# Designing a minibinder against a Bacillota head-tail adaptor protein

A protein surface rich in arginine and lysine poses a particular chemical problem. These side chains end in positive charges that water solvates well, yet they also offer nonpolar surface, so a partner must balance charge pairing against packing. The head-tail adaptor protein from Bacillota presented such a surface, interspersed with tyrosines and leucines, to a 91-residue minibinder.

Target sequence: MKVSLLNERITIEKSKIEVDKIGNHKNVWSKYYSCYATISSESPKEQTSSGAIWDESKIDFTIRYSKEVSVLSSVGYRVIFHNDIYEIEGIDHMNFKKKSIKLHCKRCER

Starting binder sequence: GPFYLLDKIFARLKARYPDLQEVNRHQEPDGSLSLLLINNGKYIEVAEEDGKLTAYLYASATDYVSDVKSPLDSGDAYDKAVAAIESLLDQ

Folding the sequences together gives this model.
Amino acid sequence: MKVSLLNERITIEKSKIEVDKIGNHKNVWSKYYSCYATISSESPKEQTSSGAIWDESKIDFTIRYSKEVSVLSSVGYRVIFHNDIYEIEGIDHMNFKKKSIKLHCKRCER
Amino acid sequence: GPFYLLDKIFARLKARYPDLQEVNRHQEPDGSLSLLLINNGKYIEVAEEDGKLTAYLYASATDYVSDVKSPLDSGDAYDKAVAAIESLLDQ
């Protein structure tokens, strides 16, 4: 808990491919699951690549296990937090002990 | 207000478990609701989402035990959620 800054609410979105009436494929994101998260910059080491780069932000979201989060992947899922989009770069399932899952995320610049 | 059912669940449980505390509550843009409760190190999240009432039960901050999901229109969602939470808290 000492690395935890806040108990916040995040939304996880899932992508899917939709085909429009002319046959074009597009990627559509929609709400998949919302949950409470502990937010941290889990690189307190001075090697933080974000320490010198003002707009780049690496954030870890630690969330409680649930059946919904057990299927998460870094492909096809993303995190929305305070109107920012976070790409999932890695997922730590904590040895699959059904306790907590850590999402290693990077804020999207666009 | 929109938290009527979740507040009812909390009040019912608070009457039996006096140390029960609300830690957080949230309403999503799509109207989903959640309530985070703690009692003596046990965590409960109760949510109204996608037409269901769900109770997520944790023996500690991260020790998942189970969840119980019931359709809000089933007529027994409240009772099932309360019973599941009581089962956790009585251990």

All structures and binding effects described here were computed, and only experiments could confirm them. Each mutant was made from the working design, the best sequence up to that point, and compared with it.

## 1. E28P and S34Y

The mutant carrying E28P and S34Y was less likely to bind, by the model. In the starting binder, E28 on the first strand formed a salt bridge with target R9, while S34 on the second hydrogen-bonded to target R9 and Y36. The mutant could not be placed reliably on the target. Proline removed a charge and suits strands poorly, and tyrosine added considerable bulk, so either could have been responsible. Neither was kept.

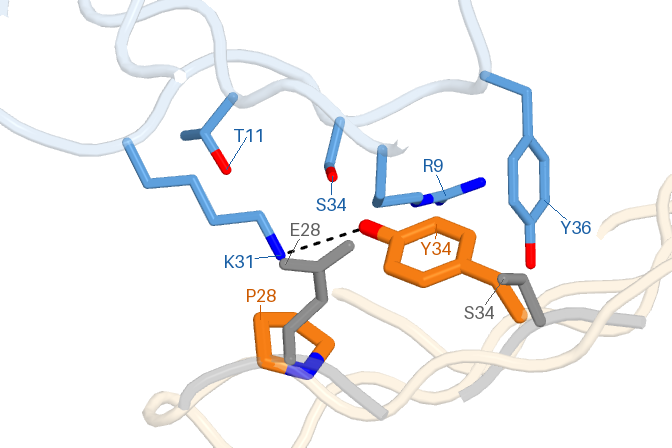
Binder mutations S34Y and E28P near target R9, K31, S34 and Y36, with old side chains in gray, new ones in orange and target residues in blue. Only one of the repeated predictions is pictured each time, with dashes for its possible hydrogen bonds; some don't hold up in repeat predictions, and the text doesn't count them.

## 2. E28W and Y43Q

Combining E28W with Y43Q reduced predicted binding. Tryptophan could not reproduce the salt bridge to target R9, and glutamine lacked the ring that binder Y43, on the third strand, had laid against target R64. With no dependable model of the complex, the two effects could not be separated, and the pair was discarded.

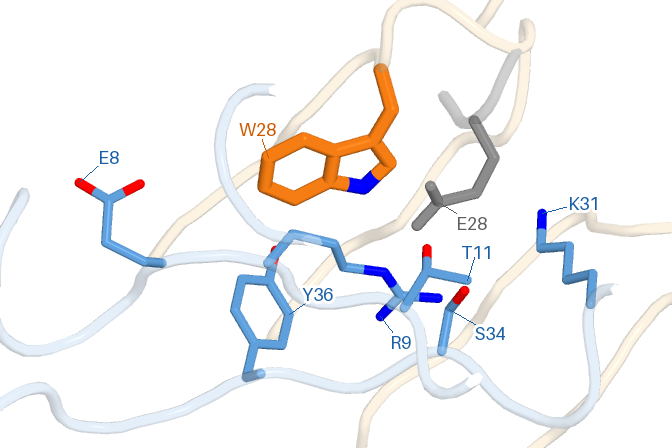
Binder mutation E28W with target R9, T11, K31 and S34.

## 3. E28F

E28F alone underperformed in silico and was set aside. The binding geometry was again uncertain, but this time the loss belonged to one position. Although aromatic rings can stack on arginine, phenylalanine was apparently no substitute for the carboxylate that had paired with target R9.

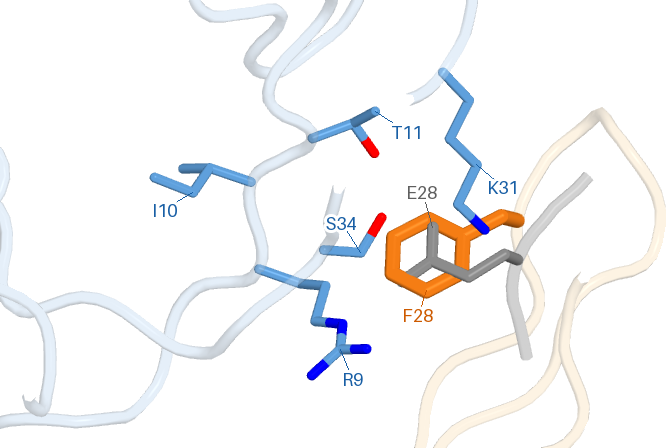
Binder mutation E28F with target R9, T11, K31 and S34.

## 4. E45Q and A61S

With E45Q and A61S, predicted binding fell sharply. Binder E45, on the third strand, had paired with target R9 and rested against Y36, while loop residue A61 hydrogen-bonded through its backbone to target R64. The mutations neutralized the first position and made the second more polar. No convincing complex emerged to show which mattered, and the starting sequence remained the working design.

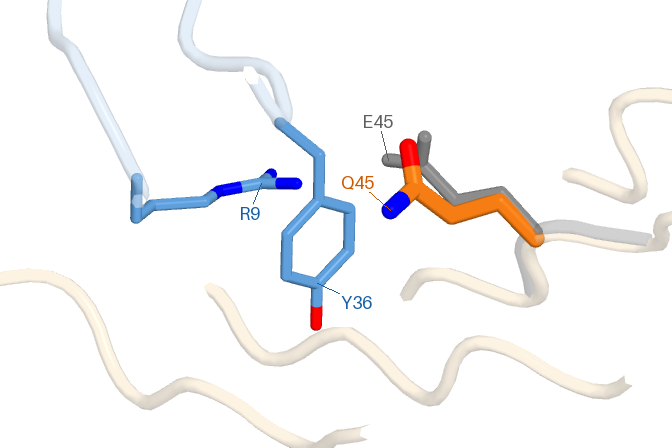
Binder mutation E45Q, laid onto the working design's pose, with target R9 and Y36.

## 5. D63Y, Y64R and K69R

The triple mutant D63Y, Y64R and K69R was far less likely to bind, by the model, and was rejected. On the binder's fifth strand, D63 had paired with target K99, Y64 had packed against target Y65, and K69 had paired with target E68. The mutant's orientation was unresolved. Removing an acid and adding an arginine beside target K98 and K99 plausibly caused repulsion, though no mutation was tested alone.

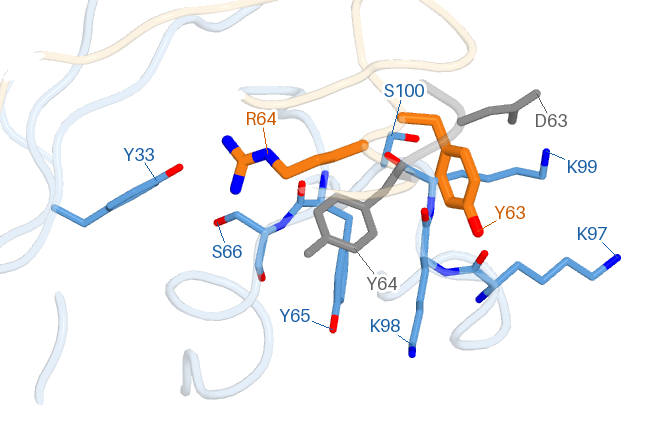
Binder mutations Y64R and D63Y, laid onto the working design's pose, with target Y65, K98 and K99.

## 6. R25M

Predicted binding was reduced by R25M, which was not retained. Binder R25, on the first strand, had only grazed target Y36, yet its replacement left the model unsure how the proteins met. So marginal a contact did not explain the result.

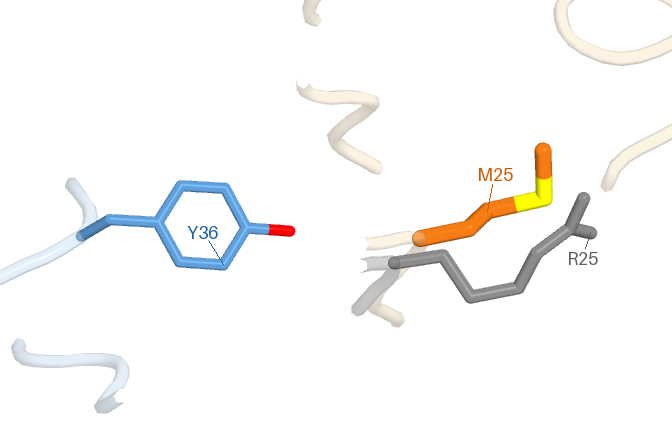
Binder mutation R25M beside target Y36.

## 7. A47E and A61P

A47E together with A61P improved predicted binding. On the binder's third strand, A47 had made no lasting contact, whereas E47 formed a salt bridge with target R9. In the loop, P61 exchanged alanine's backbone hydrogen bond to target R64 for packing against target L5 and L6, a natural setting for its nonpolar ring.

The binder also shifted. Its E45 gained a salt bridge to target R64, Y56 settled against that arginine, and Y58 reached target L6, while hydrogen bonds from binder S34 to target R9 and binder Y56 to target E68 disappeared. Either mutation could have driven the gain, and both entered the working design.

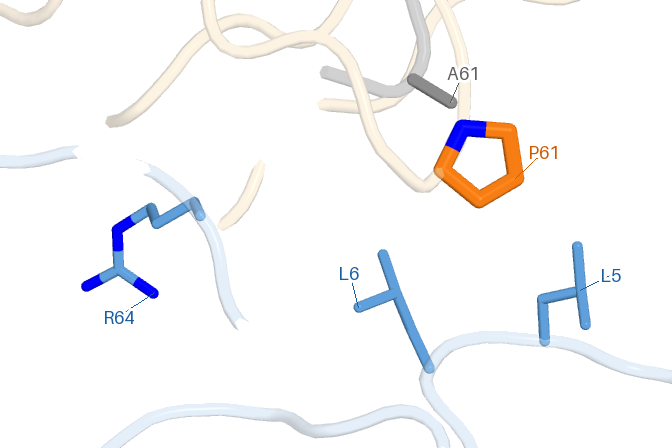
Binder mutation A61P with target L5, L6 and R64.

## 8. E45W and E47Y

The mutant with E45W and E47Y underperformed severely in silico. Binder E45 had bridged target R9 and R64, and E47 had also engaged R9. No trustworthy arrangement was found with aromatic residues in their place. The probable causes were crowding and the simultaneous loss of both acids facing the arginines. The working design stood.

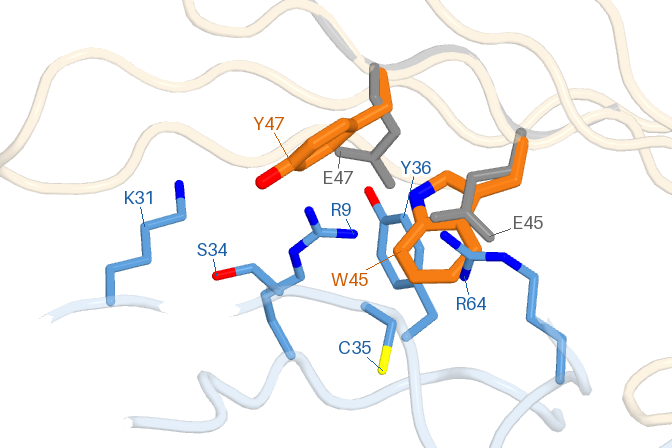
Binder mutations E45W and E47Y, laid onto the working design's pose, with target R9, Y36 and R64.

## 9. S34A

S34A made the binder more likely to bind, by the model, and was carried forward. Serine had both hydrogen-bonded to and packed against target Y36, and alanine kept only the packing. A backbone hydrogen bond from binder T62 to target S100 was also lost. A hydroxyl must shed water to enter an interface, and this one may not have repaid that cost as well as a plain methyl group against the ring.

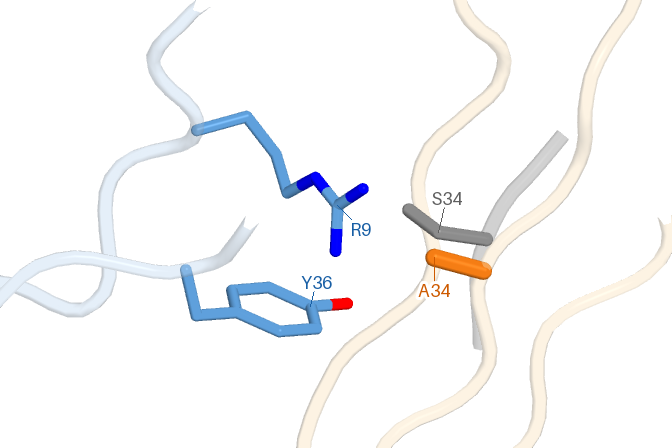
Binder mutation S34A with target R9 and Y36.

## 10. E28Y, E49S and Y64F

Together, E28Y, E49S and Y64F caused a large drop in predicted binding, and the mutant was abandoned. Binder E28 had paired with target R9, E49 with target K31, and Y64 had lain against target Y65 and K99. The model gave no firm placement. Loss of the acids was the likelier explanation, in keeping with E28F, since the change at binder position 64 removed only a hydroxyl.

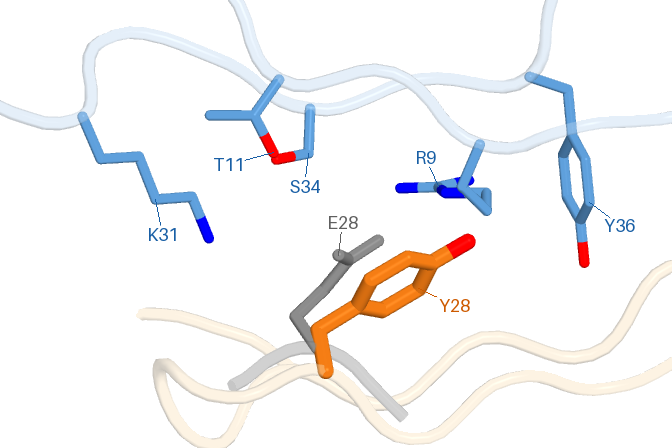
Binder mutation E28Y, laid onto the working design's pose, with target R9, K31 and S34.

## 11. D30E, A34S and Y78F

The combination of D30E, A34S and Y78F was expected to hurt binding and was not adopted. In a binder loop, E30 preserved the salt bridge to target K31 but lost aspartate's packing against it. Binder S34 recovered its hydrogen bond to target Y36, and position 78, on the second helix, stayed out of contact. Elsewhere, binder E28 gained a salt bridge to target K31 as E49 lost one. The outcome agreed with a preference for alanine at position 34, without isolating it.

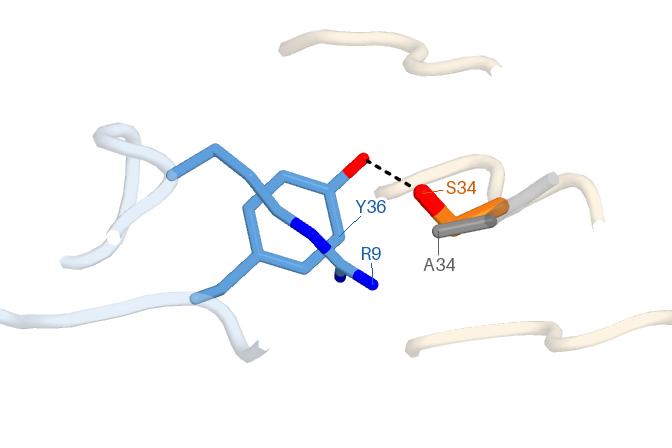
Binder mutation A34S with target R9 and Y36.

## 12. Y64F and V68S

The mutant with Y64F and V68S outperformed the working design in silico and replaced it. Binder F64 kept the packing and backbone hydrogen bond with target K99, while its ring now lay against target R64 instead of Y65. Position 68, also on the fifth strand, made no steady contact before or after. Binder E28 added bonds to target K31 and S34, and binder T62 regained its hydrogen bond to target S100. Phenylalanine may have suited the nonpolar stems of the basic side chains, but an indirect contribution from V68S remained possible.

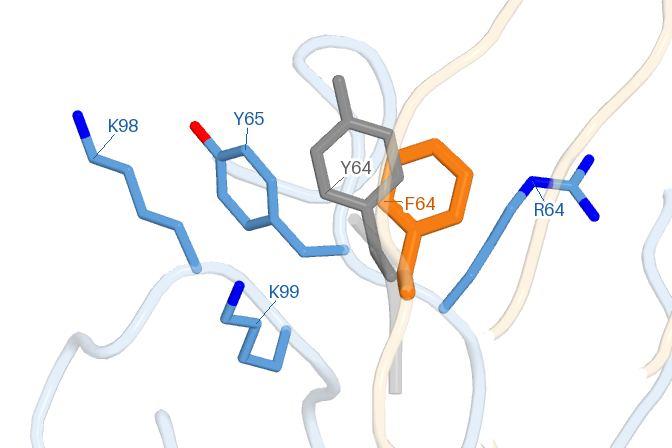
Binder mutation Y64F with target R64, Y65, K98 and K99.

## 13. E45Q and F64Y

Predicted binding declined with E45Q and F64Y, so both were dropped. Binder Q45 lost the glutamate's salt bridges to target R9 and R64 and its packing on Y36, hydrogen-bonding to target N7 instead. Binder Y64 still touched target R64 and K99 but lacked the backbone hydrogen bond. The whole binder moved, with its H26 leaving target R9 for N7. The new polar contacts apparently failed to compensate, though the responsible mutation could not be identified.

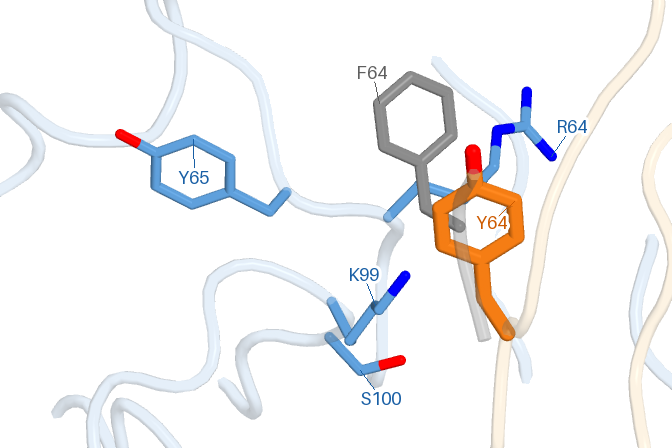
Binder mutation F64Y with target R64, Y65, K99 and S100.

## 14. Y58F

Y58F greatly reduced predicted binding and was rejected. On the binder's fourth strand, Y58 had packed against target L6 and R64 and hydrogen-bonded to the arginine. Without its hydroxyl, no well-defined complex was obtained, suggesting that this hydrogen bond helped to fix the interface. The same substitution had been part of a computed gain at position 64, so the value of a hydroxyl seemed to depend on its partner.

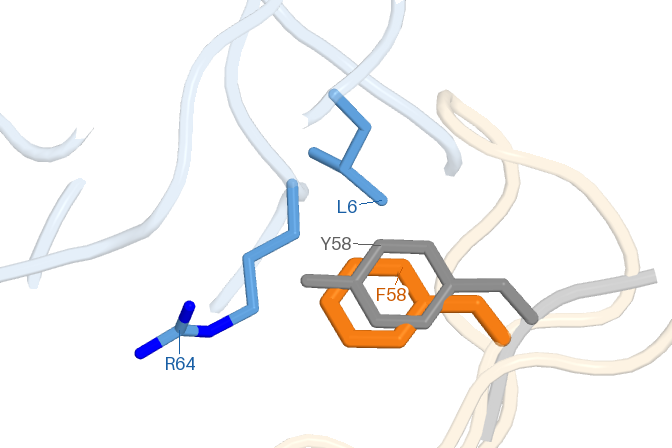
Binder mutation Y58F with target L6 and R64.

## 15. F10E, S32D and E45A

F10E, S32D and E45A were together expected to help binding, and all joined the working design. Binder position 10, on the first helix, stayed clear of the target. On the second strand, S32 had merely brushed target K31, whereas D32 formed a salt bridge with it. Binder A45 gave up the salt bridges to target R9 and R64 but still packed against Y36.

An acid at position 45 was therefore dispensable in this setting, perhaps because binder E47 now paired with both arginines. Alanine also preserved the Y36 contact that glutamine had lost in mutant 13. Whether it helped or was simply tolerated remained open.

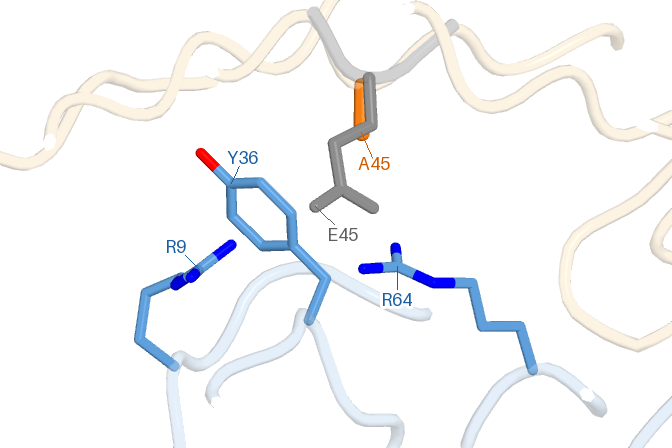
Binder mutation E45A with target R9, Y36 and R64.

## 16. E28D, D32I and L36Y

The mutant bearing E28D, D32I and L36Y was much less likely to bind, by the model, and was discarded. Binder E28 had engaged target R9, K31 and S34, D32 had paired with target K31, and L36, on the second strand, had packed against target N7 and Y36. No credible binding mode was found. The shorter acid, the missing charge or the bulkier ring could each have contributed.

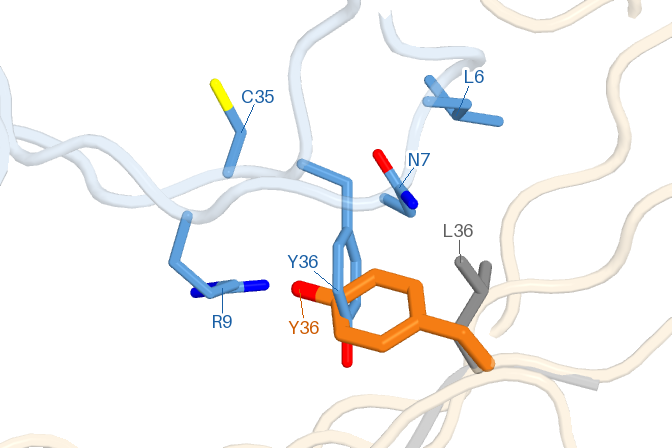
Binder mutation L36Y, laid onto the working design's pose, with target N7, R9 and Y36.

## What the target asked of a binder

Mutant 15 was the best design overall, with a confidently modelled interface and predicted binding far better than at the start. It carried F10E, S32D, S34A, E45A, A47E, A61P, Y64F and V68S.

Final binder sequence: GPFYLLDKIEARLKARYPDLQEVNRHQEPDGDLALLLINNGKYIAVEEEDGKLTAYLYASPTDFVSDSKSPLDSGDAYDKAVAAIESLLDQ

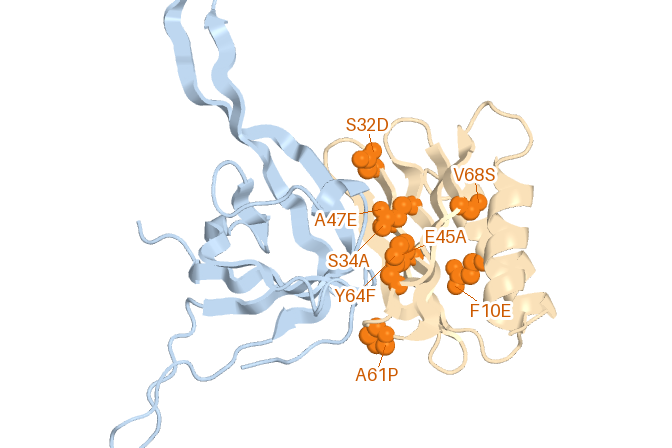
The final complex, with the target in pale blue, the binder in pale orange and side chains that differ from the start as orange spheres.

The predictions favored acids placed within reach of the target's basic residues: binder E28 for R9 and K31, E47 for R9 and R64, D30 and D32 for K31, and D63 for K99. Against target Y36, they favored compact nonpolar side chains, with alanine at binder positions 34 and 45 and leucine at 36. Around target R64 they favored the rings of binder Y56, Y58 and F64, with the hydroxyl retained at 58. Proline at 61 accompanied a modelled gain, though its own share was unknown.

The clearest changes to avoid, each computed in isolation, were phenylalanine at binder position 28 or 58, methionine at 25, and serine in place of alanine at 34. Every replacement of E28 occurred in a mutant with reduced predicted binding. Evidence from combined mutations also argued, less firmly, against large aromatic residues at binder positions 34, 36, 45 and 47, and against added positive charge beside target K98 and K99.